# A helical minibinder against a Lactobacillales S4 domain protein

The starting design is a 76-residue minibinder that lays its first and third helices against strands and neighboring loops of its target, an RNA-binding S4 domain-containing protein from Lactobacillales. All structures and outcomes here come from computation, and none has been measured.

Target: MFNNENEGWILKQQVILETEFMTLGQMLKETTVIGSGGQAKWYLAENTVLVDGEPENRRGRKLYPGMMIEVPDVGTFFMVKKGKVNNEAE

Starting design: QPPRYDVAAVARRYRDRLYALYMSPEASPENIKRRVNKYFREIDRMYRNGNISEDERIRLKRLLRLYHEMLLIALQ

Co-folded model of the target and the binder:
């Protein structure tokens, strides 16, 4: 049996936040889960996306650093603040 | 009767603490694993004390395992 935590088809990736947050609809567009922002409402109505383990169907849900988004049959996305590897005070 | 916990709030606190560790100079696979194991023990105690249900215990542990995995990937 293959290792289930790292299946070859399932994405496990970071999403870099250039600002304080992005919306769930914006994240789905940026990661190419959907082709345009206009598709977000339909997509979320048809696919149960989990934000930190809870179902979310609002495309305007704000996603902050540390939040985890599970998209069924696509993968898991981890919101990361730009400059994480920089431990310098800014 | 023991107080029931808001499991979403518990999960949010663990998420925030793990992310803070990840962003800190102490971030390492070993330190993150140690912290996750500490939280597993806390969740089991919450269940034994009647603060959360068995179903909630299972869901919290699943979420912690996923956080752990994603943080290890992020450290690479």
């Amino acid at each position: 049996m293959f290792n289930n935590e790292n299946e070859g088809w399932i994405l496990k990736q970071q999403v870099i936040l250039e600002t304080e947050f992005m919306t769930l609809g914006q994240m789905l567009k940026e990661t190419t889960v959907i082709g345009s922002g206009g598709q977000a409402k339909w997509y979320l109505a048809e696919n149960t996306v989990l934000v930190d383990g809870e179902p979310e169907n609002r495309r305007g849900r704000k996603l902050y650093p540390g939040m985890m988004i599970e998209v069924p049959d696509v993968g898991t996305f981890f919101m990361v603040k730009k400059g994480k590897v920089n431990n310098e005070a800014e | 009767q023991p107080p029931r916990y808001d499991v979403a709030a518990v999960a949010r606190r663990y998420r925030d603490r793990l992310y803070a560790l990840y962003m800190s100079p102490e971030a390492s696979p070993e330190n993150i694993k140690r912290r996750v194991n500490k939280y597993f023990r806390e969740i089991d105690r919450m269940y034994r004390n009647g603060n959360i249900s068995e179903d909630e215990r299972i869901r919290l542990k699943r979420l912690l395992r996923l956080y752990h995995e994603m943080l290890l990937i992020a450290l690479q």

Helix 3 of the binder crosses the target's Met68, Thr76 and Phe78, flanked by salt bridges to the target's Lys12 and Glu70. Helix 1 pairs its Arg15 with the target's Asp52 and runs on toward the target's Lys81 and Lys84. Each variant makes one edit to the current lead, the best binder so far, which at first is the starting design.

## Helix 3 across the strands

Leu63Gln replaces a leucine resting on the target's Asp52 and Met68. Against the current lead, predicted binding is equivalent, and the lead stands. Gln63 gives up that packing but hydrogen-bonds to the Asp52 backbone, a trade that appears to be even.

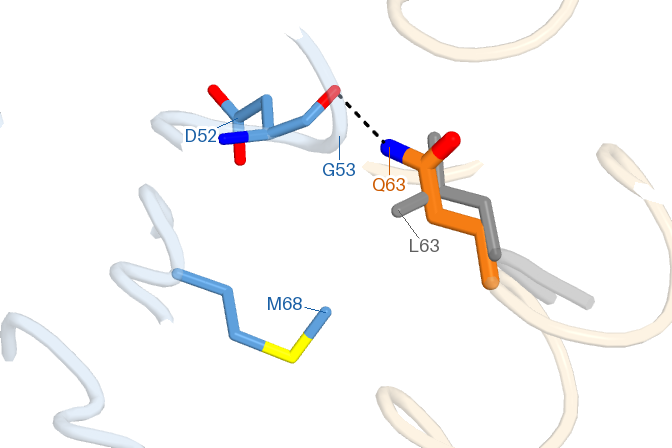
Leu63Gln beside target Asp52, Gly53 and Met68, with the old side chain gray, the new one orange and target residues blue. In every panel, a dashed line is a polar contact in that particular model; the discussion ignores those that don't recur across predictions.

Met70Asp changes a residue nestled among the target's Lys12, Met68, Thr76 and Phe78. The modelled effect is strongly unfavorable. No reliable binding arrangement emerges, probably because a short, charged side chain cannot fill this largely nonpolar site and is costly to strip of water.

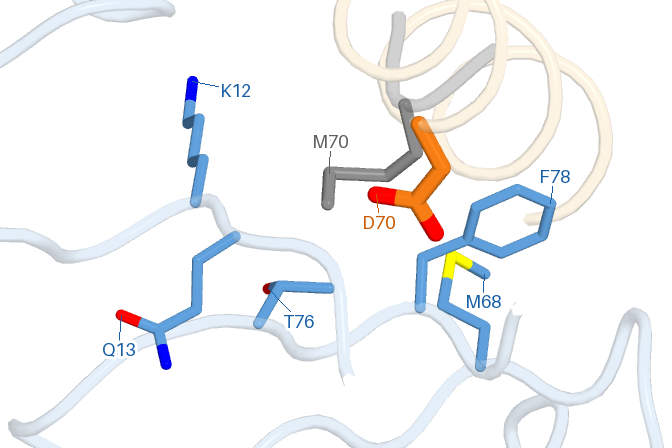
Met70Asp laid onto the earlier design's pose, with target Lys12, Met68, Thr76 and Phe78.

Glu69Lys reverses the charge of a residue that lies against the target's Lys12 and forms a salt bridge with it. From what the model says, this likely diminishes binding. The binder shifts: Lys69 meets the target's Trp9, while the binder's Met70 and Ile73 move from Lys12 to the target's Leu11. Replacing attraction with repulsion plausibly drives the slip.

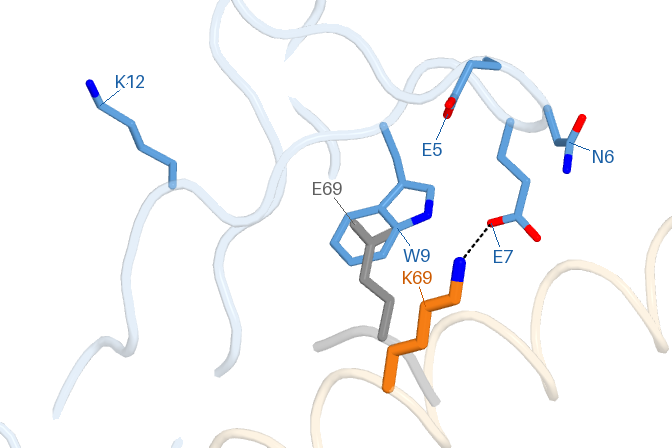
Glu69Lys near target Trp9 and Lys12.

Arg62Val removes the arginine paired with the target's Glu70. The edit sharply lowers predicted affinity. Valine finds no lasting partner, and the binder's Met70, Ile73 and Ala74 each lose a contact, suggesting that the salt bridge helps seat the whole helix.

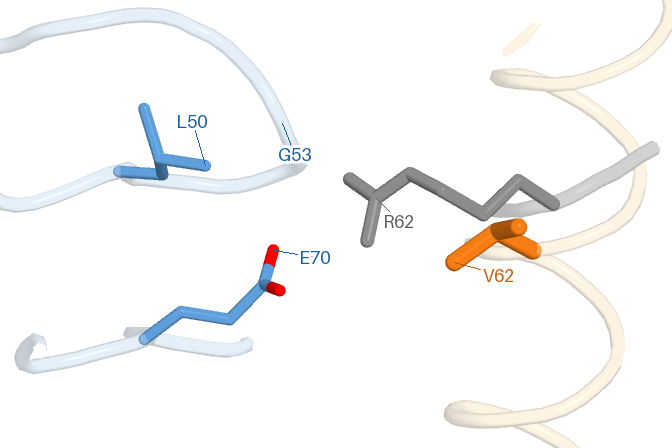
Arg62Val near target Leu50, Gly53 and Glu70.

## The helix 1 tyrosines and the middle of helix 3

Tyr19Arg replaces a ring that covers the target's Pro65, Gly66 and Phe78 and hydrogen-bonds to the backbone of its Lys81. Predicted binding is far weaker than the current lead's. The complex cannot be placed with confidence. A flexible, charged chain is presumably a poor substitute for a broad ring tipped with a hydroxyl.

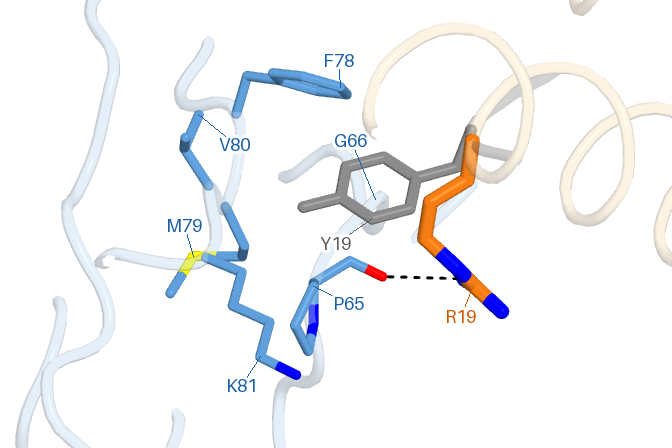
Tyr19Arg among target Pro65, Gly66, Phe78 and Lys81.

Tyr22Gln alters a residue that leans on the target's Lys84 and makes a backbone hydrogen bond with it. The computed result is unfavorable. Gln22 keeps no consistent hold on the target, perhaps because it lacks a flat face for the lysine's hydrocarbon stem.

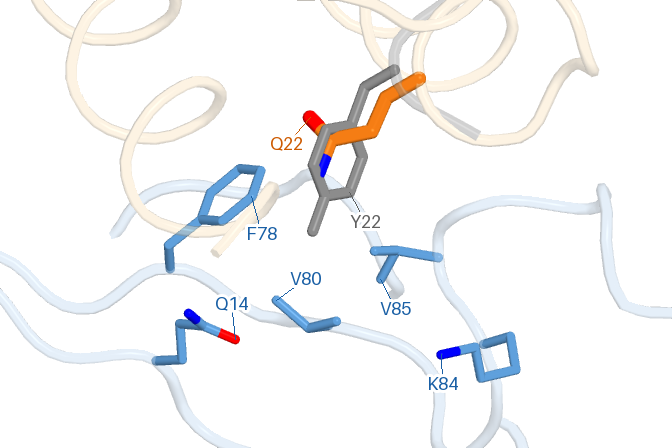
Tyr22Gln near target Val80 and Lys84.

Leu66Lys puts a charge where leucine touches the target's Met68, Glu70 and Thr76. The model suggests that this weakens binding. Lys66 stays against Met68 and gains a salt bridge with Glu70, but loses Thr76. The new ion pair apparently does not repay the loss of leucine's nonpolar fit.

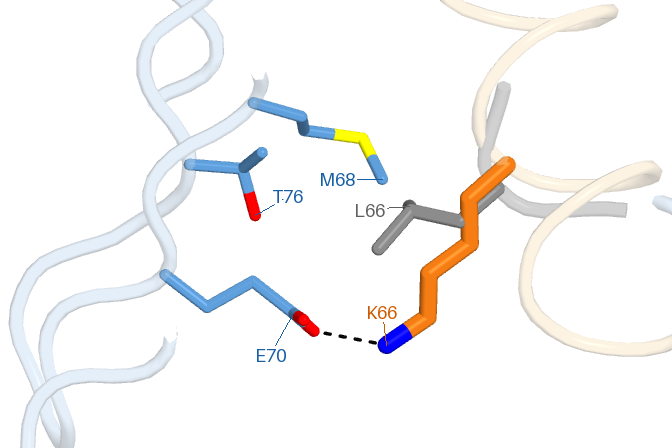
Leu66Lys with target Met68, Glu70 and Thr76.

Leu63Thr returns to the leucine over the target's Asp52 and Met68. Here the expected affinity falls steeply. Thr63 touches only Asp52, and the binder's Ala74 leaves the target's Gln14. Glutamine also gave up Met68, so that loss alone is no explanation. Threonine lacks glutamine's compensating hydrogen bond, and its branching next to the backbone may suit the helix poorly.

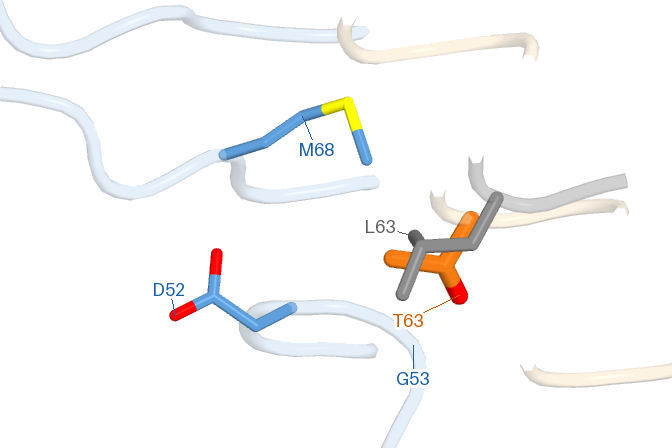
Leu63Thr beside target Asp52, Gly53 and Met68.

Tyr19His places a smaller ring at the position covering the target's Pro65, Gly66 and Phe78. Compared with the current lead, modelled binding is much weaker. As with arginine, no dependable pose results. Aromatic character alone seems insufficient, and tyrosine's nonpolar area and its reach to the target's Lys81 backbone may both matter.

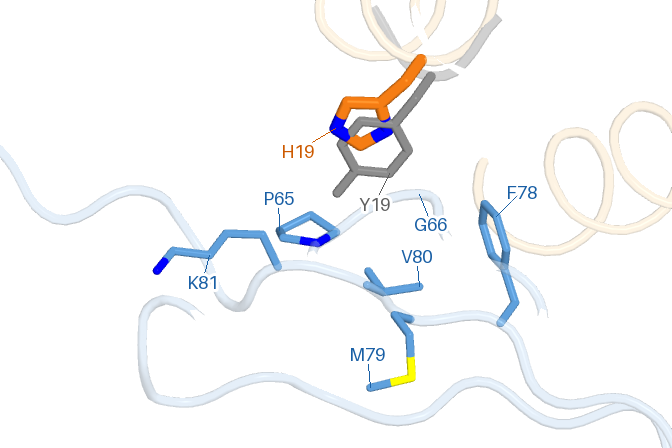
Tyr19His among target Pro65, Gly66, Phe78 and Lys81.

Leu66Val shortens the side chain spanning the target's Met68, Glu70 and Thr76. This is predicted to be unfavorable. Val66 reaches only Glu70. Taken with the lysine variant, this suggests that the position needs both length and nonpolar character.

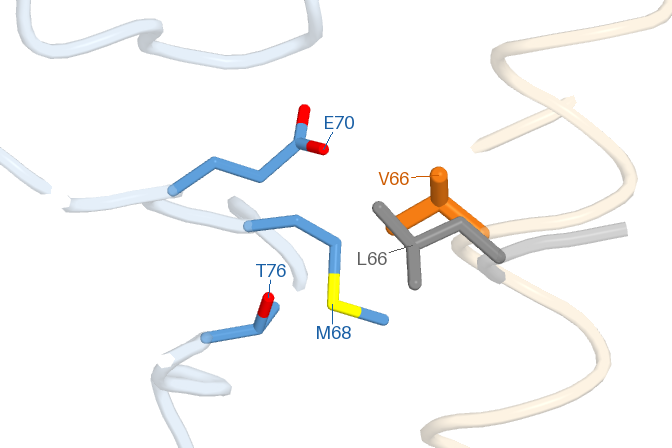
Leu66Val with target Met68, Glu70 and Thr76.

## The end of helix 3 and the surface around target Phe78

Leu71Phe enlarges a residue in contact with the target's Phe78. According to the model, it likely reduces binding. Phe71 still meets Phe78, but the binder's Tyr19 no longer does, so the added ring may crowd an important neighbor.

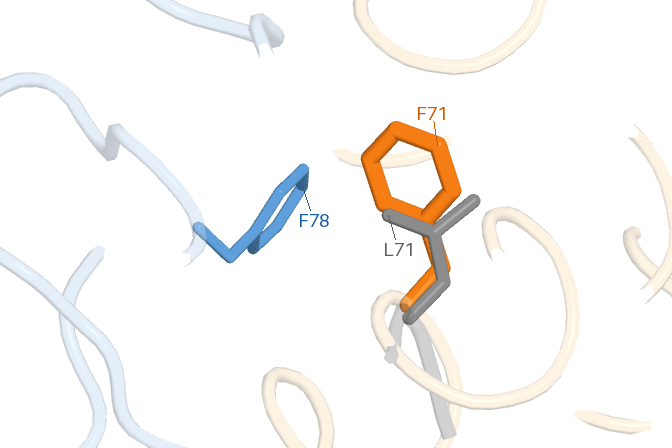
Leu71Phe against target Phe78.

Leu75Phe changes a leucine that only grazes the target's Lys84. The edit lowers computed affinity. The ring makes no persistent contact with the target, though losing so faint a touch does little to explain the decline.

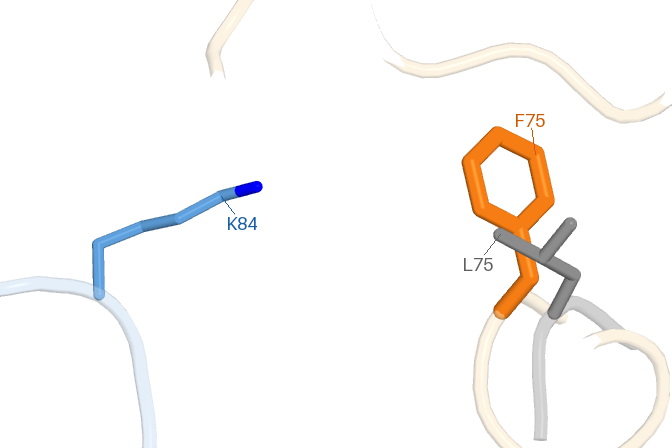
Leu75Phe near target Lys84.

Met70Phe brings a ring into the site lined by the target's Lys12, Met68, Thr76 and Phe78. Predicted binding is stronger, and this variant becomes the current lead. Phe70 keeps all four partners, although the binder's Leu66, Ile73 and Ala74 lose contact with the target's Glu70, Lys12 and Gln14, respectively. The gain probably reflects fit: a rigid ring can fill the site with less loss of freedom than flexible methionine.

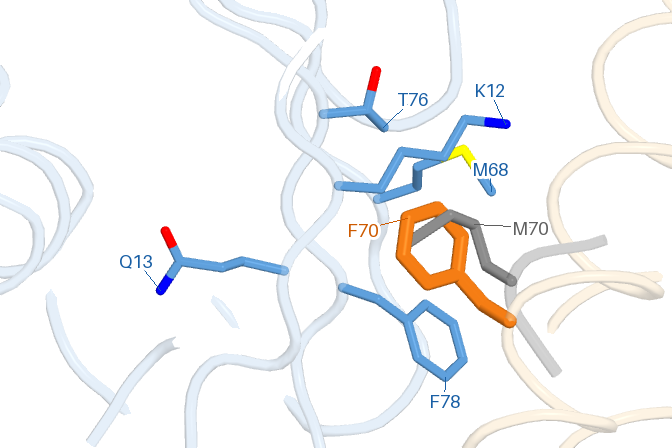
Met70Phe among target Lys12, Met68, Thr76 and Phe78.

Ala74Leu extends a residue that now only brushes the target's Gln14. The model finds essentially no effect on binding, so the edit is not kept. Leu74 reaches the target's Gln14, Phe78 and Val80, and the binder's Tyr67 also gains Phe78. Why this added packing brings no benefit is unclear.

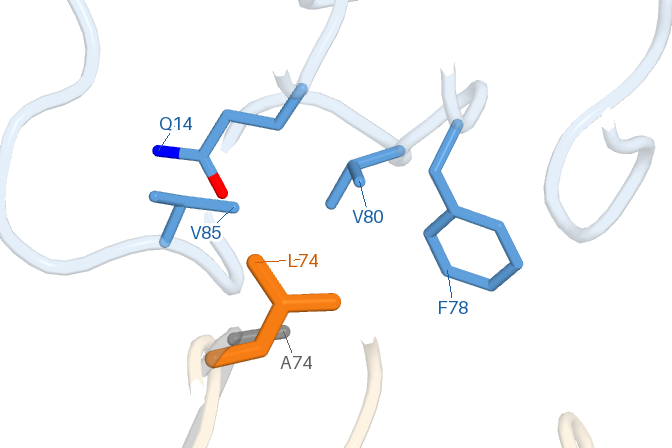
Ala74Leu with target Gln14, Phe78 and Val80.

Phe70Arg swaps the ring among the target's Lys12, Met68, Thr76 and Phe78 for a long, positive side chain. By the model's account, binding is likely to be greatly diminished. No trustworthy pose is found. Since aspartate fared similarly, the site appears to reject charge of either sign.

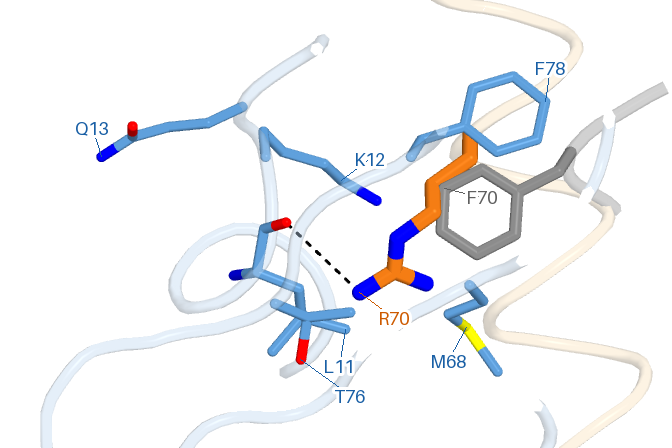
Phe70Arg among target Lys12, Met68, Thr76 and Phe78.

## The edges at target Lys81, Lys84 and Asp52

Tyr22Trp enlarges the ring that lies along the target's Lys84, where the residue also makes a backbone hydrogen bond. This greatly lowers predicted affinity. Trp22 touches the target's Val80 and Lys84, but the hydrogen bond is gone. Glutamine lost it too, so tyrosine's particular shape may set up that geometry, though the contacts do not explain the size of this drop.

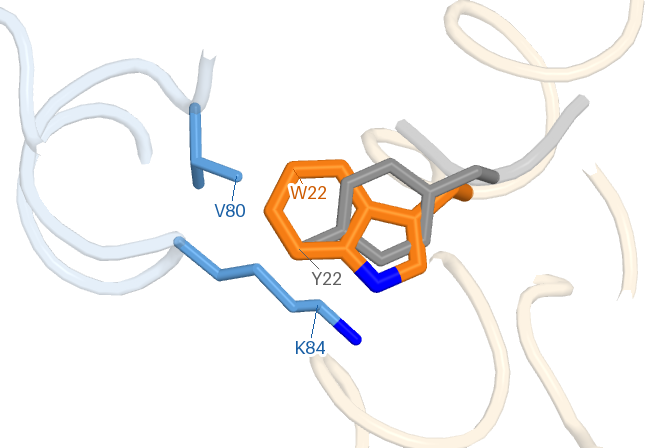
Tyr22Trp with target Val80 and Lys84.

Met23Glu puts an acid in place of a methionine resting on the target's Lys84. Modelled binding is stronger than the current lead's, and the edit is carried forward alongside Met70Phe. Glu23 instead lies against the target's Lys81 and forms a salt bridge with it. A negative charge plausibly suits this lysine-rich edge better than a neutral side chain.

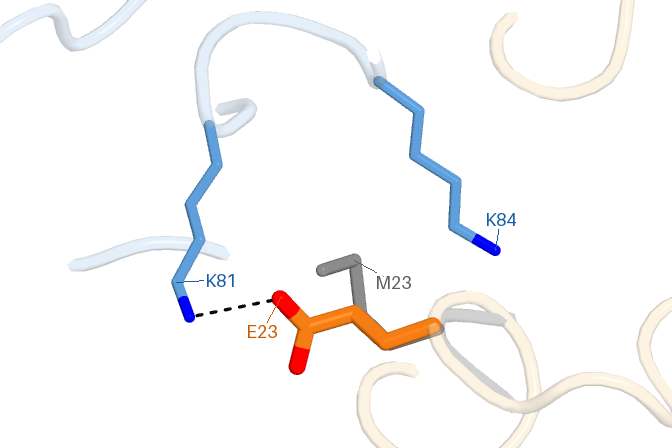
Met23Glu with target Lys81 and Lys84.

Tyr67Ser removes a ring that contacts the target's Met68 and hydrogen-bonds to its Asp52. The predicted effect is unfavorable, and the lead stands. Ser67 scarcely reaches Met68 and loses the bond to Asp52. The binder's Leu63 also leaves the target's Gly53, while its Tyr19 picks up the target's Val80. Serine retains a hydroxyl but seems too short to deliver it.

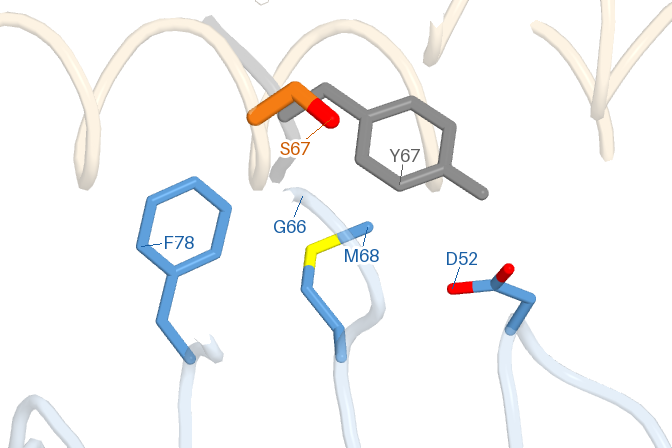
Tyr67Ser near target Asp52, Met68 and Phe78.

## The whole interface

The best design overall carries Met23Glu and Met70Phe. It is predicted to bind better than the starting design, with a confidently modelled interface.

Final design: QPPRYDVAAVARRYRDRLYALYESPEASPENIKRRVNKYFREIDRMYRNGNISEDERIRLKRLLRLYHEFLLIALQ

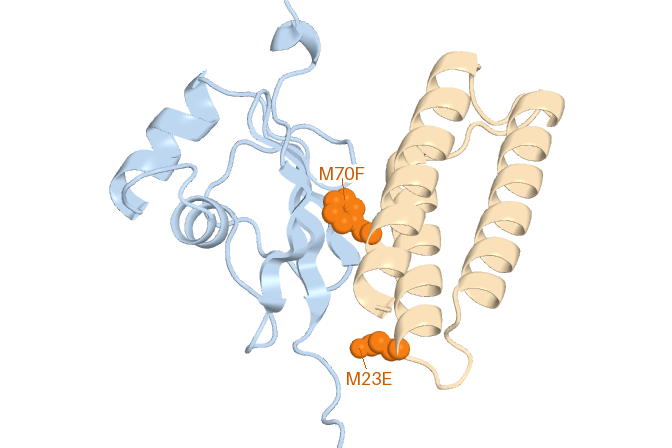
The final complex, with the target pale blue, the binder pale orange and the changed side chains, Glu23 and Phe70, as orange spheres.

The predictions favor a closely fitted nonpolar center over the target's Met68 and Phe78. On the binder, that means phenylalanine at position 70, leucine at 66 and 71, and tyrosines at 19 and 67, which combine packing with hydrogen bonds. Tyrosine is also preferred at 22. Position 63 accepts leucine or glutamine, and 74 accepts alanine or leucine.

Around that center, the predictions favor complementary charges: binder Arg62 with target Glu70, binder Glu69 with target Lys12, and binder Glu23 with target Lys81. The binder's Arg15 also pairs with target Asp52, but its contribution is untested. The changes to avoid are charges at binder positions 19, 66 and 70, loss of the salt bridges at 62 and 69, shorter side chains at 19, 63, 66 and 67, and bulkier rings at 22, 71 and 75.